Scientist: The target is Archease from a Planctomycetota bacterium: MRSFEILEHTADVGLRAWGDSLAELLVACAEGMFSILVAGSDVAERAELDIELEAEDAEELVHLWLRELLFRFDAEGFLPARFELHEATPTRLHATCRGESFDPARHRGGTEVKAVTRHDFTVQHGPGGWTAEVLLDV

The starting design is a nanobody: QVQLQESGGGLVQPGGSLRLSCAASGSTSGLSLMGWYRQAPGKQRELVAAILINGVEFYADSVKGRFTISRDNAKNTVYLQMNSLKPEDTAVYYCTAISVIDRERYWGQGTQVTVSS

The two are predicted to dock like this:
């Protein structure tokens, strides 16, 4: 089970996410960020993006995950619709993202995210599951 | 590894037109997104328009219908046709490009566009 909520500020946007597992947390973070980048658009599963990451800990892993997805959106317009996490540990991620490139005829842009910041970036694992707090520079 | 050179800025009357060009040189084989940002005095840099290598175009709401972005992939050059210019379009316009090979965003030095009567 997973969820997220968007915390709006006057200058930046906060994202708080939760998941029963690290895999669910990673997906919730991605869904939260793309809810800001793209306004309420249906995304078809027409292409695949394969992502493999190594990190020193879960906090870095989540940060690298969001940075990679943001990079592929900025560079290629990639919009994920579905995530398959083949491996998700605090130090390793292997995922296939299914989606498509942004198409102005079918998709509507939201708010530009300039960066996934390190400010107030936290990832915690406790009895209730995994949580993350992320500040996006908009 | 990528250098961006803008041209085409200048002074123009309201309602006039300008065409900006930006040529990329260096290690250009990985370029995907190319585009334009602008920064007016006292404001944050903002997106104007961008175009992906596959031809998908993005525009800020404030310029839709007035500005047209295009690119020549063979020349690694992006263009911004600016029509119906308004005083609020006055800014320094920066070319930008993203290389998927370098995994970097590059910026030009900027070209001034001034719209005044």
């Amino acid at each position: 089970m997973r969820s997220f909520e968007i915390l709006e500020h006057t200058a930046d946007v906060g994202l708080r996410a939760w998941g029963d597992s690290l895999a669910e947390l990673l997906v919730a973070c991605a869904e939260g960020m793309f809810s800001i980048l793209v306004a309420g658009s249906d995304v078809a599963e027409r292409a695949e993006l394969d992502i493999e990451l190594e990190a020193e800990d879960a906090e870095e892993l989540v940060h690298l995950w969001l940075r990679e997805l943001l990079f592929r959106f900025d560079a290629e317009g990639f919009l994920p619709a579905r995530f398959e996490l083949h491996e998700a540990t605090p130090t390793r991620l292997h995922a296939t993202c299914r989606g498509e490139s942004f198409d102005p005829a079918r998709h509507r842009g939201g708010t530009e995210v300039k960066a996934v910041t390190r400010h107030d970036f936290t990832v915690q694992h406790g009895p209730g599951g995994w949580t993350a707090e992320v500040l996006l520079d908009v | 590894q990528v250098q961006l050179q803008e041209s085409g800025g200048g002074l123009v009357q309201p309602g006039g037109s300008l065409r900006l060009s930006c040529a990329a040189s260096g290690s250009t084989s990985g370029l995907s997104l190319m585009g334009w940002y602008r920064q007016a005095p006292g404001k944050q840099r903002e997106l104007v328009a961008a175009i992906l290598i596959n031809g998908v175009e993005f525009y800020a709401d404030s310029v839709k219908g007035r500005f047209t972005i295009s690119r020549d992939n063979a020349k690694n050059t992006v263009y911004l046709q600016m029509n119906s210019l308004k005083p609020e379009d006055t800014a320094v316009y920066y070319c930008t490009a993203i290389s998927v090979i370098d995994r970097e965003r590059y910026w030009g030095q900027g070209t001034q566009v001034t719209v005044s009567s």

How does it sit, numbering each chain sequentially?

Colleague: All structures and binding outcomes here come from computation, not measurement. CDR1 and CDR3 meet the target's helical stretch from Glu68 to Glu76. CDR2 reaches target Glu76 and the loop carrying Phe102 and Pro104, while framework Tyr37 hydrogen-bonds to target Glu112.

Scientist: The first design has R103S and R105K in CDR3. What happens?

Colleague: Binder Arg103 forms a salt bridge with target Glu68 and rests on Phe71; binder Arg105 only grazes target Asp74. Predicted affinity decreases, and no reliable pose emerges. Losing the salt bridge may matter, but the two replacements can't be separated.

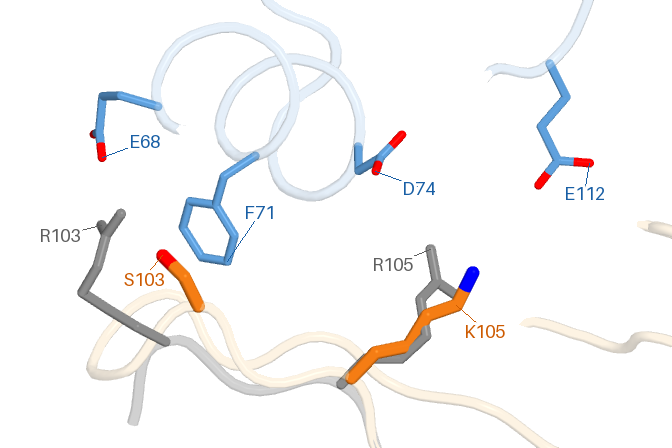
R103S and R105K laid onto the earlier pose near target Glu68, Phe71, Asp74 and Glu112, with old side chains gray, new ones orange and target residues blue. The close-ups each come from a single predicted structure, whose polar contacts are dashed; the text goes by what most predictions agree on, which may be fewer bonds.

Scientist: What about F58G in CDR2?

Colleague: Binder Phe58 lies against target Phe102. The design scores below the start and has no dependable placement. Glycine presumably leaves that aromatic ring without a hydrophobic partner.

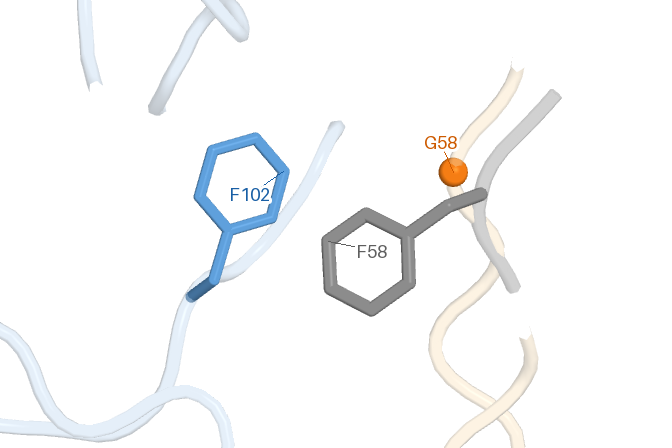
F58G beside target Phe102.

Scientist: And L33T in CDR1?

Colleague: Binder Leu33 leans on target Ala75. The replacement is predicted to be beneficial, making this the running best. Thr33 keeps that contact and hydrogen-bonds to the backbone of target Asp74 and Ala75, so a small polar side chain seems to suit this end of the helix. Binder Arg105 also gains a salt bridge to Asp74, while binder Val100 eases off target Glu76.

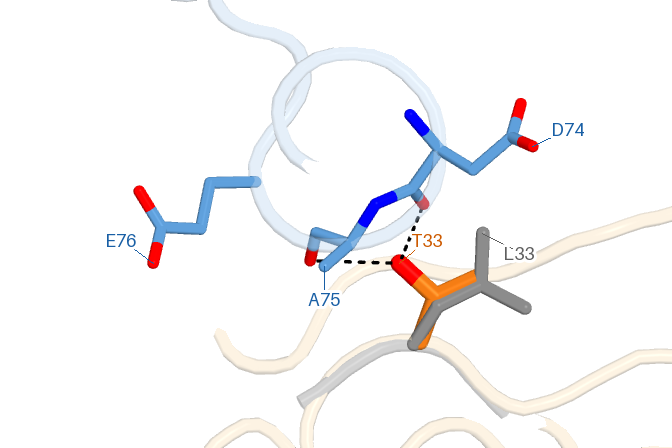
L33T with target Asp74, Ala75 and Glu76.

Scientist: Suppose we add T33V and R103F.

Colleague: Binder Thr33 makes those backbone bonds, and binder Arg103 touches target Glu68 and Phe71, close to the like-charged Arg72. Predicted affinity decreases sharply, with no trustworthy pose. Valine lacks the hydroxyl and phenylalanine the charge; either loss could be responsible.

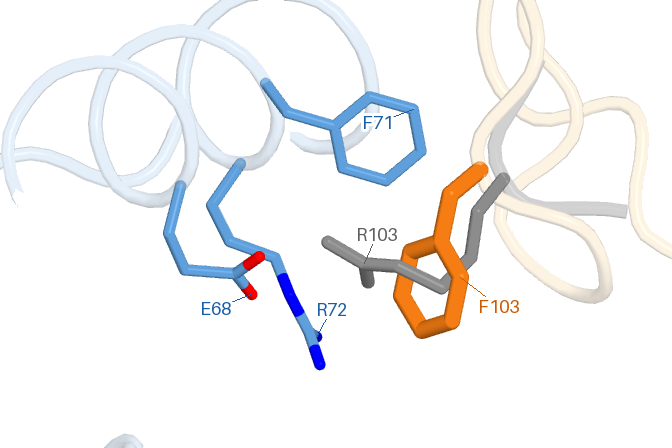
R103F laid onto the earlier pose near target Glu68, Phe71 and Arg72.

Scientist: How does R103Y fare by itself?

Colleague: It replaces the same link to target Glu68 and Phe71. The design scores far below the running best, and its pose is uncertain. Any relief of repulsion from target Arg72 apparently fails to repay the lost salt bridge.

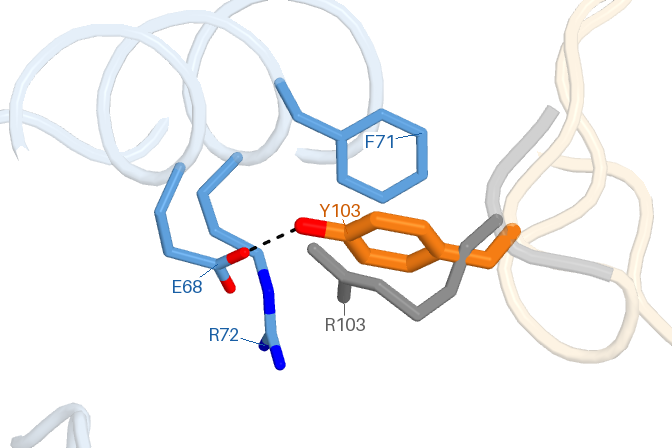
R103Y with target Glu68, Phe71 and Arg72.

Scientist: Next, V56N with V100T?

Colleague: Binder Val56 sits on target Pro104, and binder Val100 skims target Phe71, Ala75 and Glu76. The pair is expected to enhance affinity and joins the running best. Asn56 stays on Pro104 and hydrogen-bonds to the target's Phe102 backbone, while Thr100 remains peripheral. Binder Ser32 now nestles against target Ala75, and binder Leu52 against Gly77. The new bond is a plausible cause, though neither replacement is isolated.

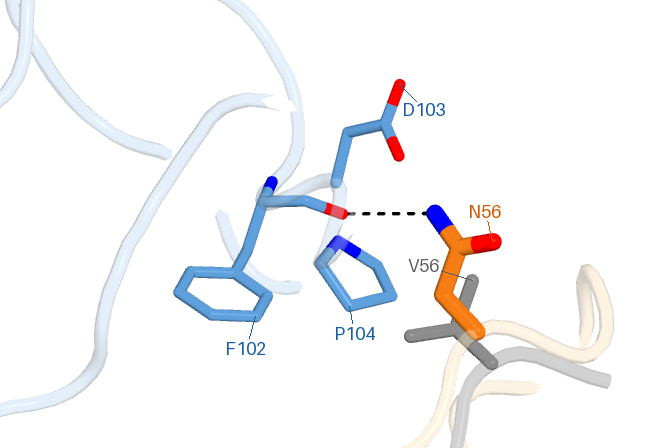
V56N with target Phe102, Asp103 and Pro104.

Scientist: What do L52I and N56I do together?

Colleague: Binder Leu52 covers target Glu76 and Gly77, and binder Asn56 holds the Phe102 backbone and Pro104. They are predicted to be strongly deleterious. Ile52 keeps only Glu76, and Ile56 touches Phe102 and Pro104 without the hydrogen bond. Both losses may contribute.

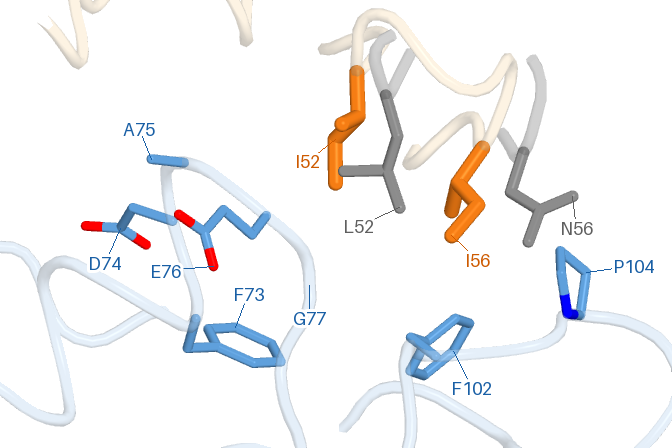
L52I and N56I with target Phe73 through Gly77, Phe102 and Pro104.

Scientist: And N54P, in the same loop?

Colleague: Binder Asn54 just brushes target Ser101. Predicted affinity decreases greatly. Pro54 makes no lasting contact, and binder Ser32 and Leu52 lose their packing against target Ala75 and Gly77. Proline's rigid backbone may distort CDR2.

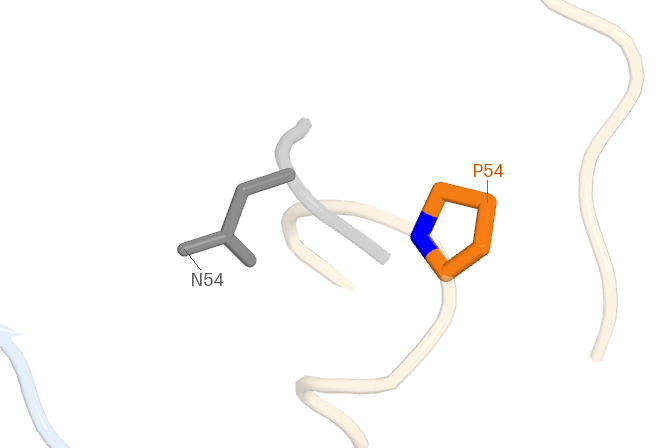
N54P, with the old binder laid onto the new pose and no target residue close enough to draw.

Scientist: What about R103S alone?

Colleague: Binder Arg103 still pairs with target Glu68 and lies on Phe71. This replacement is expected to reduce affinity severely, and no credible pose results. Since both serine and tyrosine fare poorly, the position probably needs arginine's charge and reach.

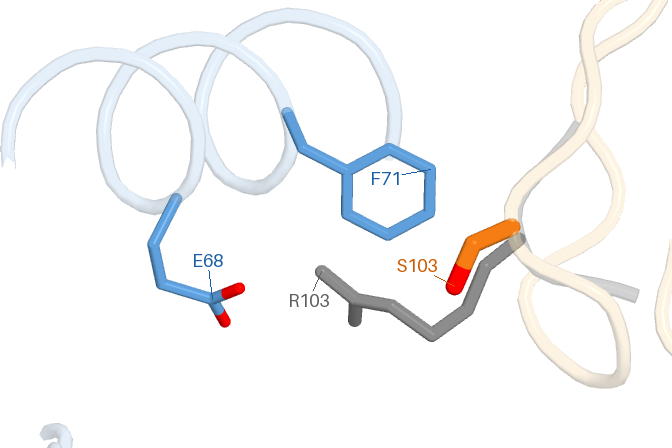
R103S laid onto the earlier pose near target Glu68 and Phe71.

Scientist: Then L52Y with F58L?

Colleague: Binder Leu52 contacts target Glu76 and Gly77, and binder Phe58 contacts target Phe102. The design scores above the running best and takes its place. Tyr52 spreads across target Ala75, Glu76, Gly77 and Phe102 and hydrogen-bonds to the Phe73 backbone, while Leu58 still meets Phe102. Tyrosine seems to bridge the target's helix and loop, though the credit belongs to the pair.

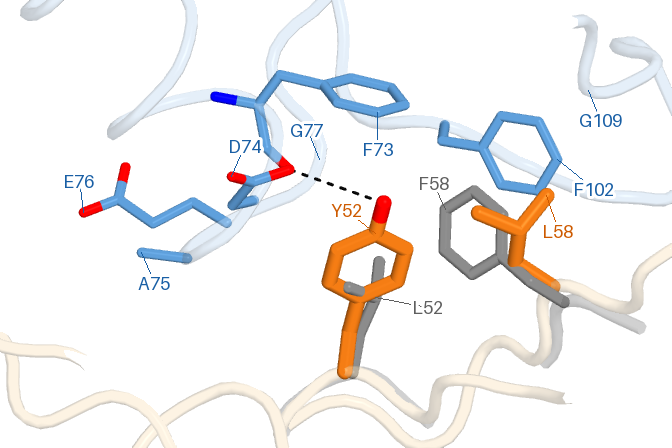
L52Y and F58L with target Phe73 through Gly77, Phe102 and Gly109.

Scientist: How about N56W and R105Y?

Colleague: Binder Asn56 bonds to the target's Phe102 backbone, and binder Arg105 pairs with target Asp74. Predicted affinity decreases steeply. Trp56 lies along target Ser101 to Pro104, and Tyr105 touches target Phe71 and hydrogen-bonds to Asp74. But the original backbone bond and salt bridge are gone, binder Tyr52 loses target Phe73 and Glu76, and binder Leu58 leaves Phe102. The added bulk may dislodge these neighbours.

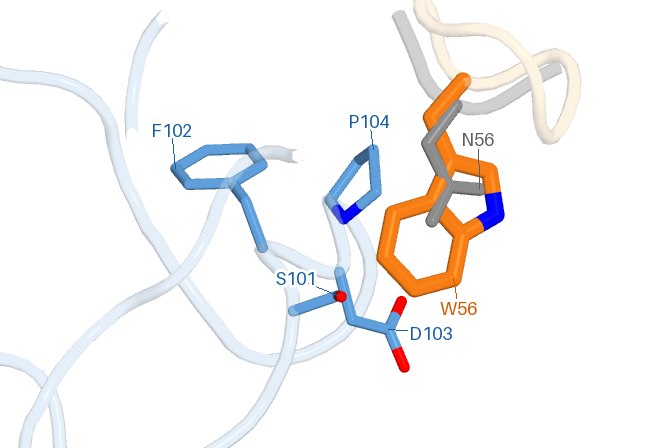
N56W with target Ser101, Phe102, Asp103 and Pro104.

Scientist: What follows from Y52T with S99N?

Colleague: Binder Tyr52 spans the target's helix and Phe102, whereas binder Ser99 hardly reaches target Phe71. The design scores well below the running best, without a settled pose. Threonine is probably too short for that span, though Asn99 could also contribute.

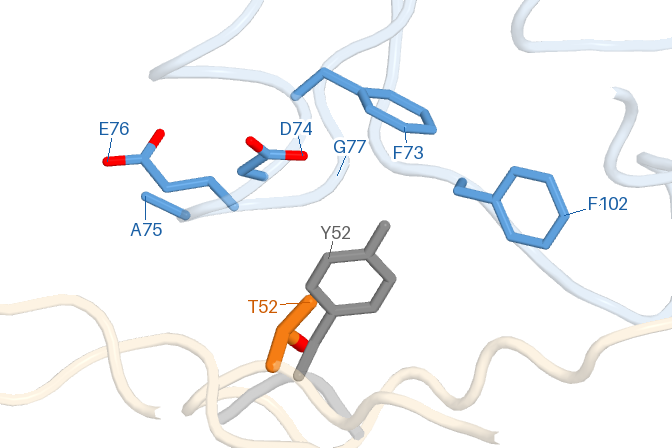
Y52T with target Phe73 through Gly77 and Phe102.

Scientist: And E57F with T100L?

Colleague: Binder Glu57 lies at the fringe of target Phe102 and Pro104, and binder Thr100 at the fringe of Phe71, Ala75 and Glu76. The pair is predicted to be neutral, so the running best stands. Phe57 settles on Pro104 and Leu100 on Phe71 and Glu76. The contacts don't explain why this brings no gain.

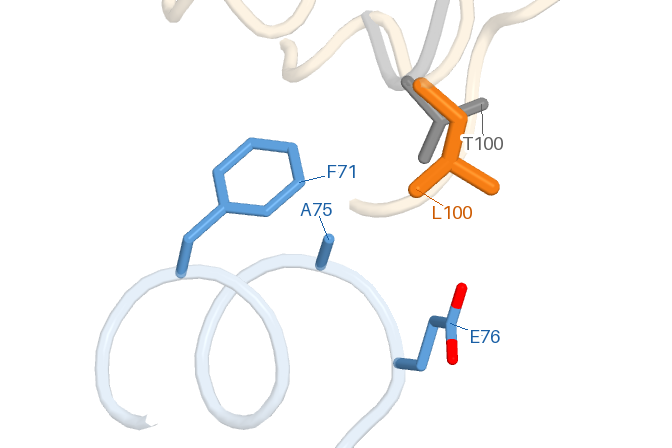
T100L with target Phe71, Ala75 and Glu76.

Scientist: What of Y52G with R103V?

Colleague: Binder Tyr52 bonds to target Phe73 and covers its neighbours; binder Arg103 holds target Glu68 and Phe71. These replacements are expected to reduce affinity greatly, and the pose is unresolved. Two apparent anchors disappear at once, so their shares are unknown.

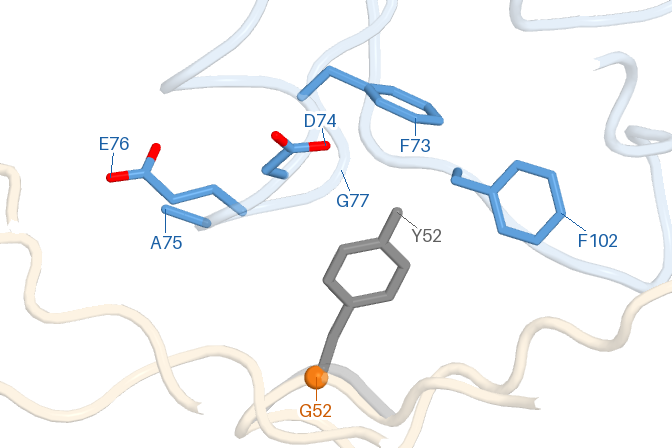
Y52G laid onto the earlier pose near target Phe73 through Gly77 and Phe102.

Scientist: Consider N56Y with R105V.

Colleague: Binder Asn56 engages target Phe102 and Pro104, and binder Arg105 engages target Asp74. The combination is predicted to be highly deleterious, with no convincing placement. Valine cannot form the salt bridge, and tyrosine is probably too long to copy asparagine's bond.

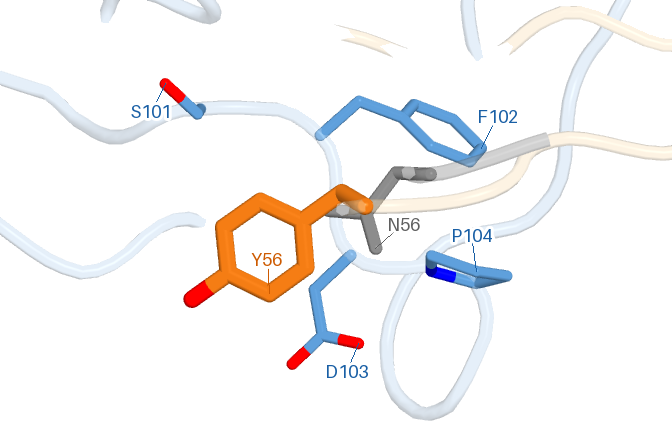
N56Y with target Ser101, Phe102, Asp103 and Pro104.

Scientist: And I98P in CDR3?

Colleague: Binder Ile98 fits against target Phe71, Asp74 and Ala75. Predicted affinity decreases drastically, leaving the pose in doubt. Proline likely both shrinks that hydrophobic contact and disturbs the base of the loop.

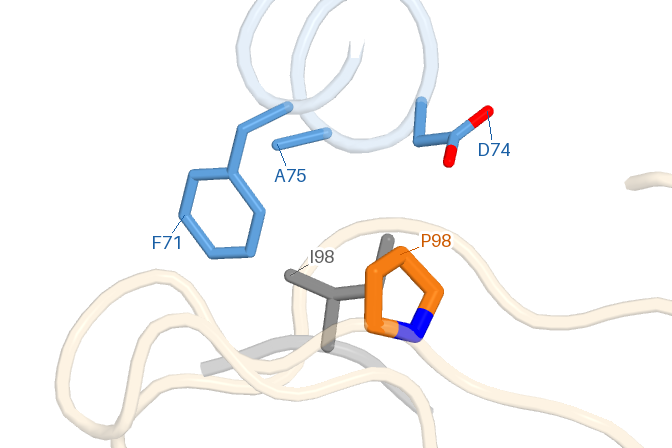
I98P with target Phe71, Asp74 and Ala75.

Scientist: How does N56I do alone?

Colleague: Binder Asn56 supplies the bond to the target's Phe102 backbone and touches Pro104. The design scores below the running best. Ile56 contacts both residues but has no polar group, suggesting that the hydrogen bond is worth more than hydrophobic contact here.

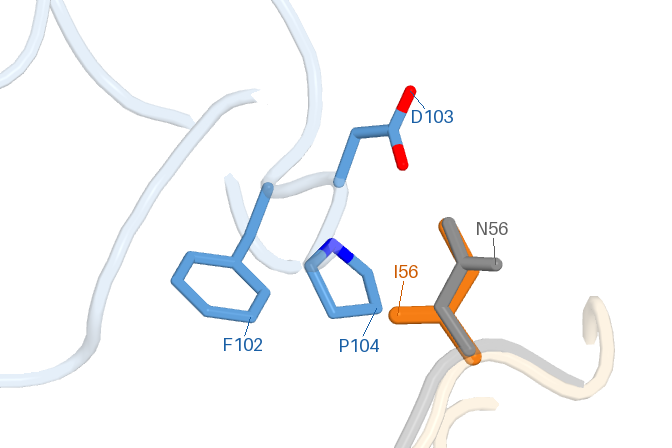
N56I with target Phe102, Asp103 and Pro104.

Scientist: What about S99R?

Colleague: Binder Ser99 makes only glancing contact with target Phe71. The replacement is expected to reduce affinity substantially. Arg99 finds no stable partner and the binder shifts, losing Ser32's hydrogen bond and Thr33's packing at target Ala75. The long side chain may not fit the original arrangement.

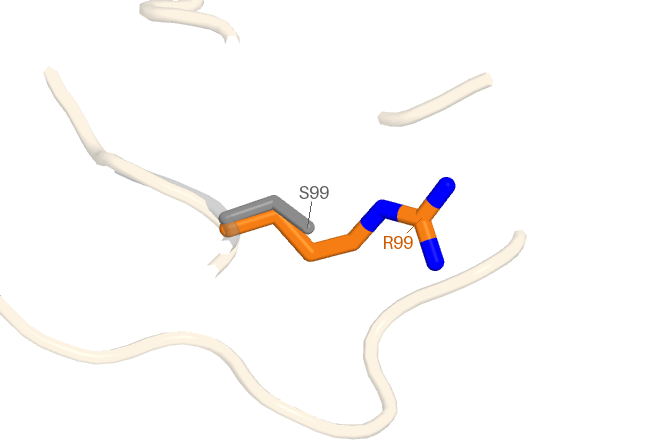
S99R, with the old binder laid onto the new pose and no target residue close enough to draw.

Scientist: Which design is best overall?

Colleague: The one carrying L33T, L52Y, V56N, F58L and V100T: QVQLQESGGGLVQPGGSLRLSCAASGSTSGLSTMGWYRQAPGKQRELVAAIYINGNELYADSVKGRFTISRDNAKNTVYLQMNSLKPEDTAVYYCTAISTIDRERYWGQGTQVTVSS

It scores far above the start, although confidence in its predicted interface is only moderate.

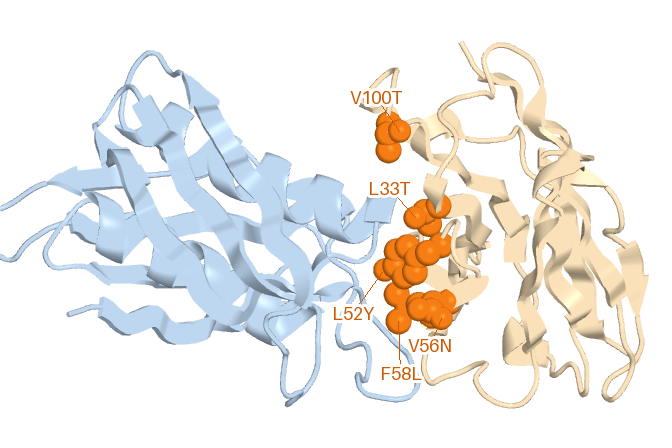
The final complex, with the target pale blue, the binder pale orange and side chains that differ from the start as orange spheres.

Scientist: So what does this target want from a binder?

Colleague: The predictions favor hydrogen bonds to its backbone: binder Ser32 and Thr33 at target Ala75, Thr33 also at Asp74, Tyr52 at Phe73, and Asn56 at Phe102. They favor hydrophobic side chains at binder position 98, against target Phe71, and at 58, against Phe102. Binder Arg103 should face target Glu68, and Arg105 probably helps at Asp74, though it is never replaced alone. Framework Tyr37 and Leu47 meet target Glu112, and the backbone of binder Arg45 bonds to target Lys114.

Binder positions 57 and 100 look more forgiving. The predictions disfavor uncharged residues at 103, proline at 54 or 98, glycine at 58, arginine at 99, and designs that shrink Tyr52 or trade Asn56's hydrogen bond for bulk.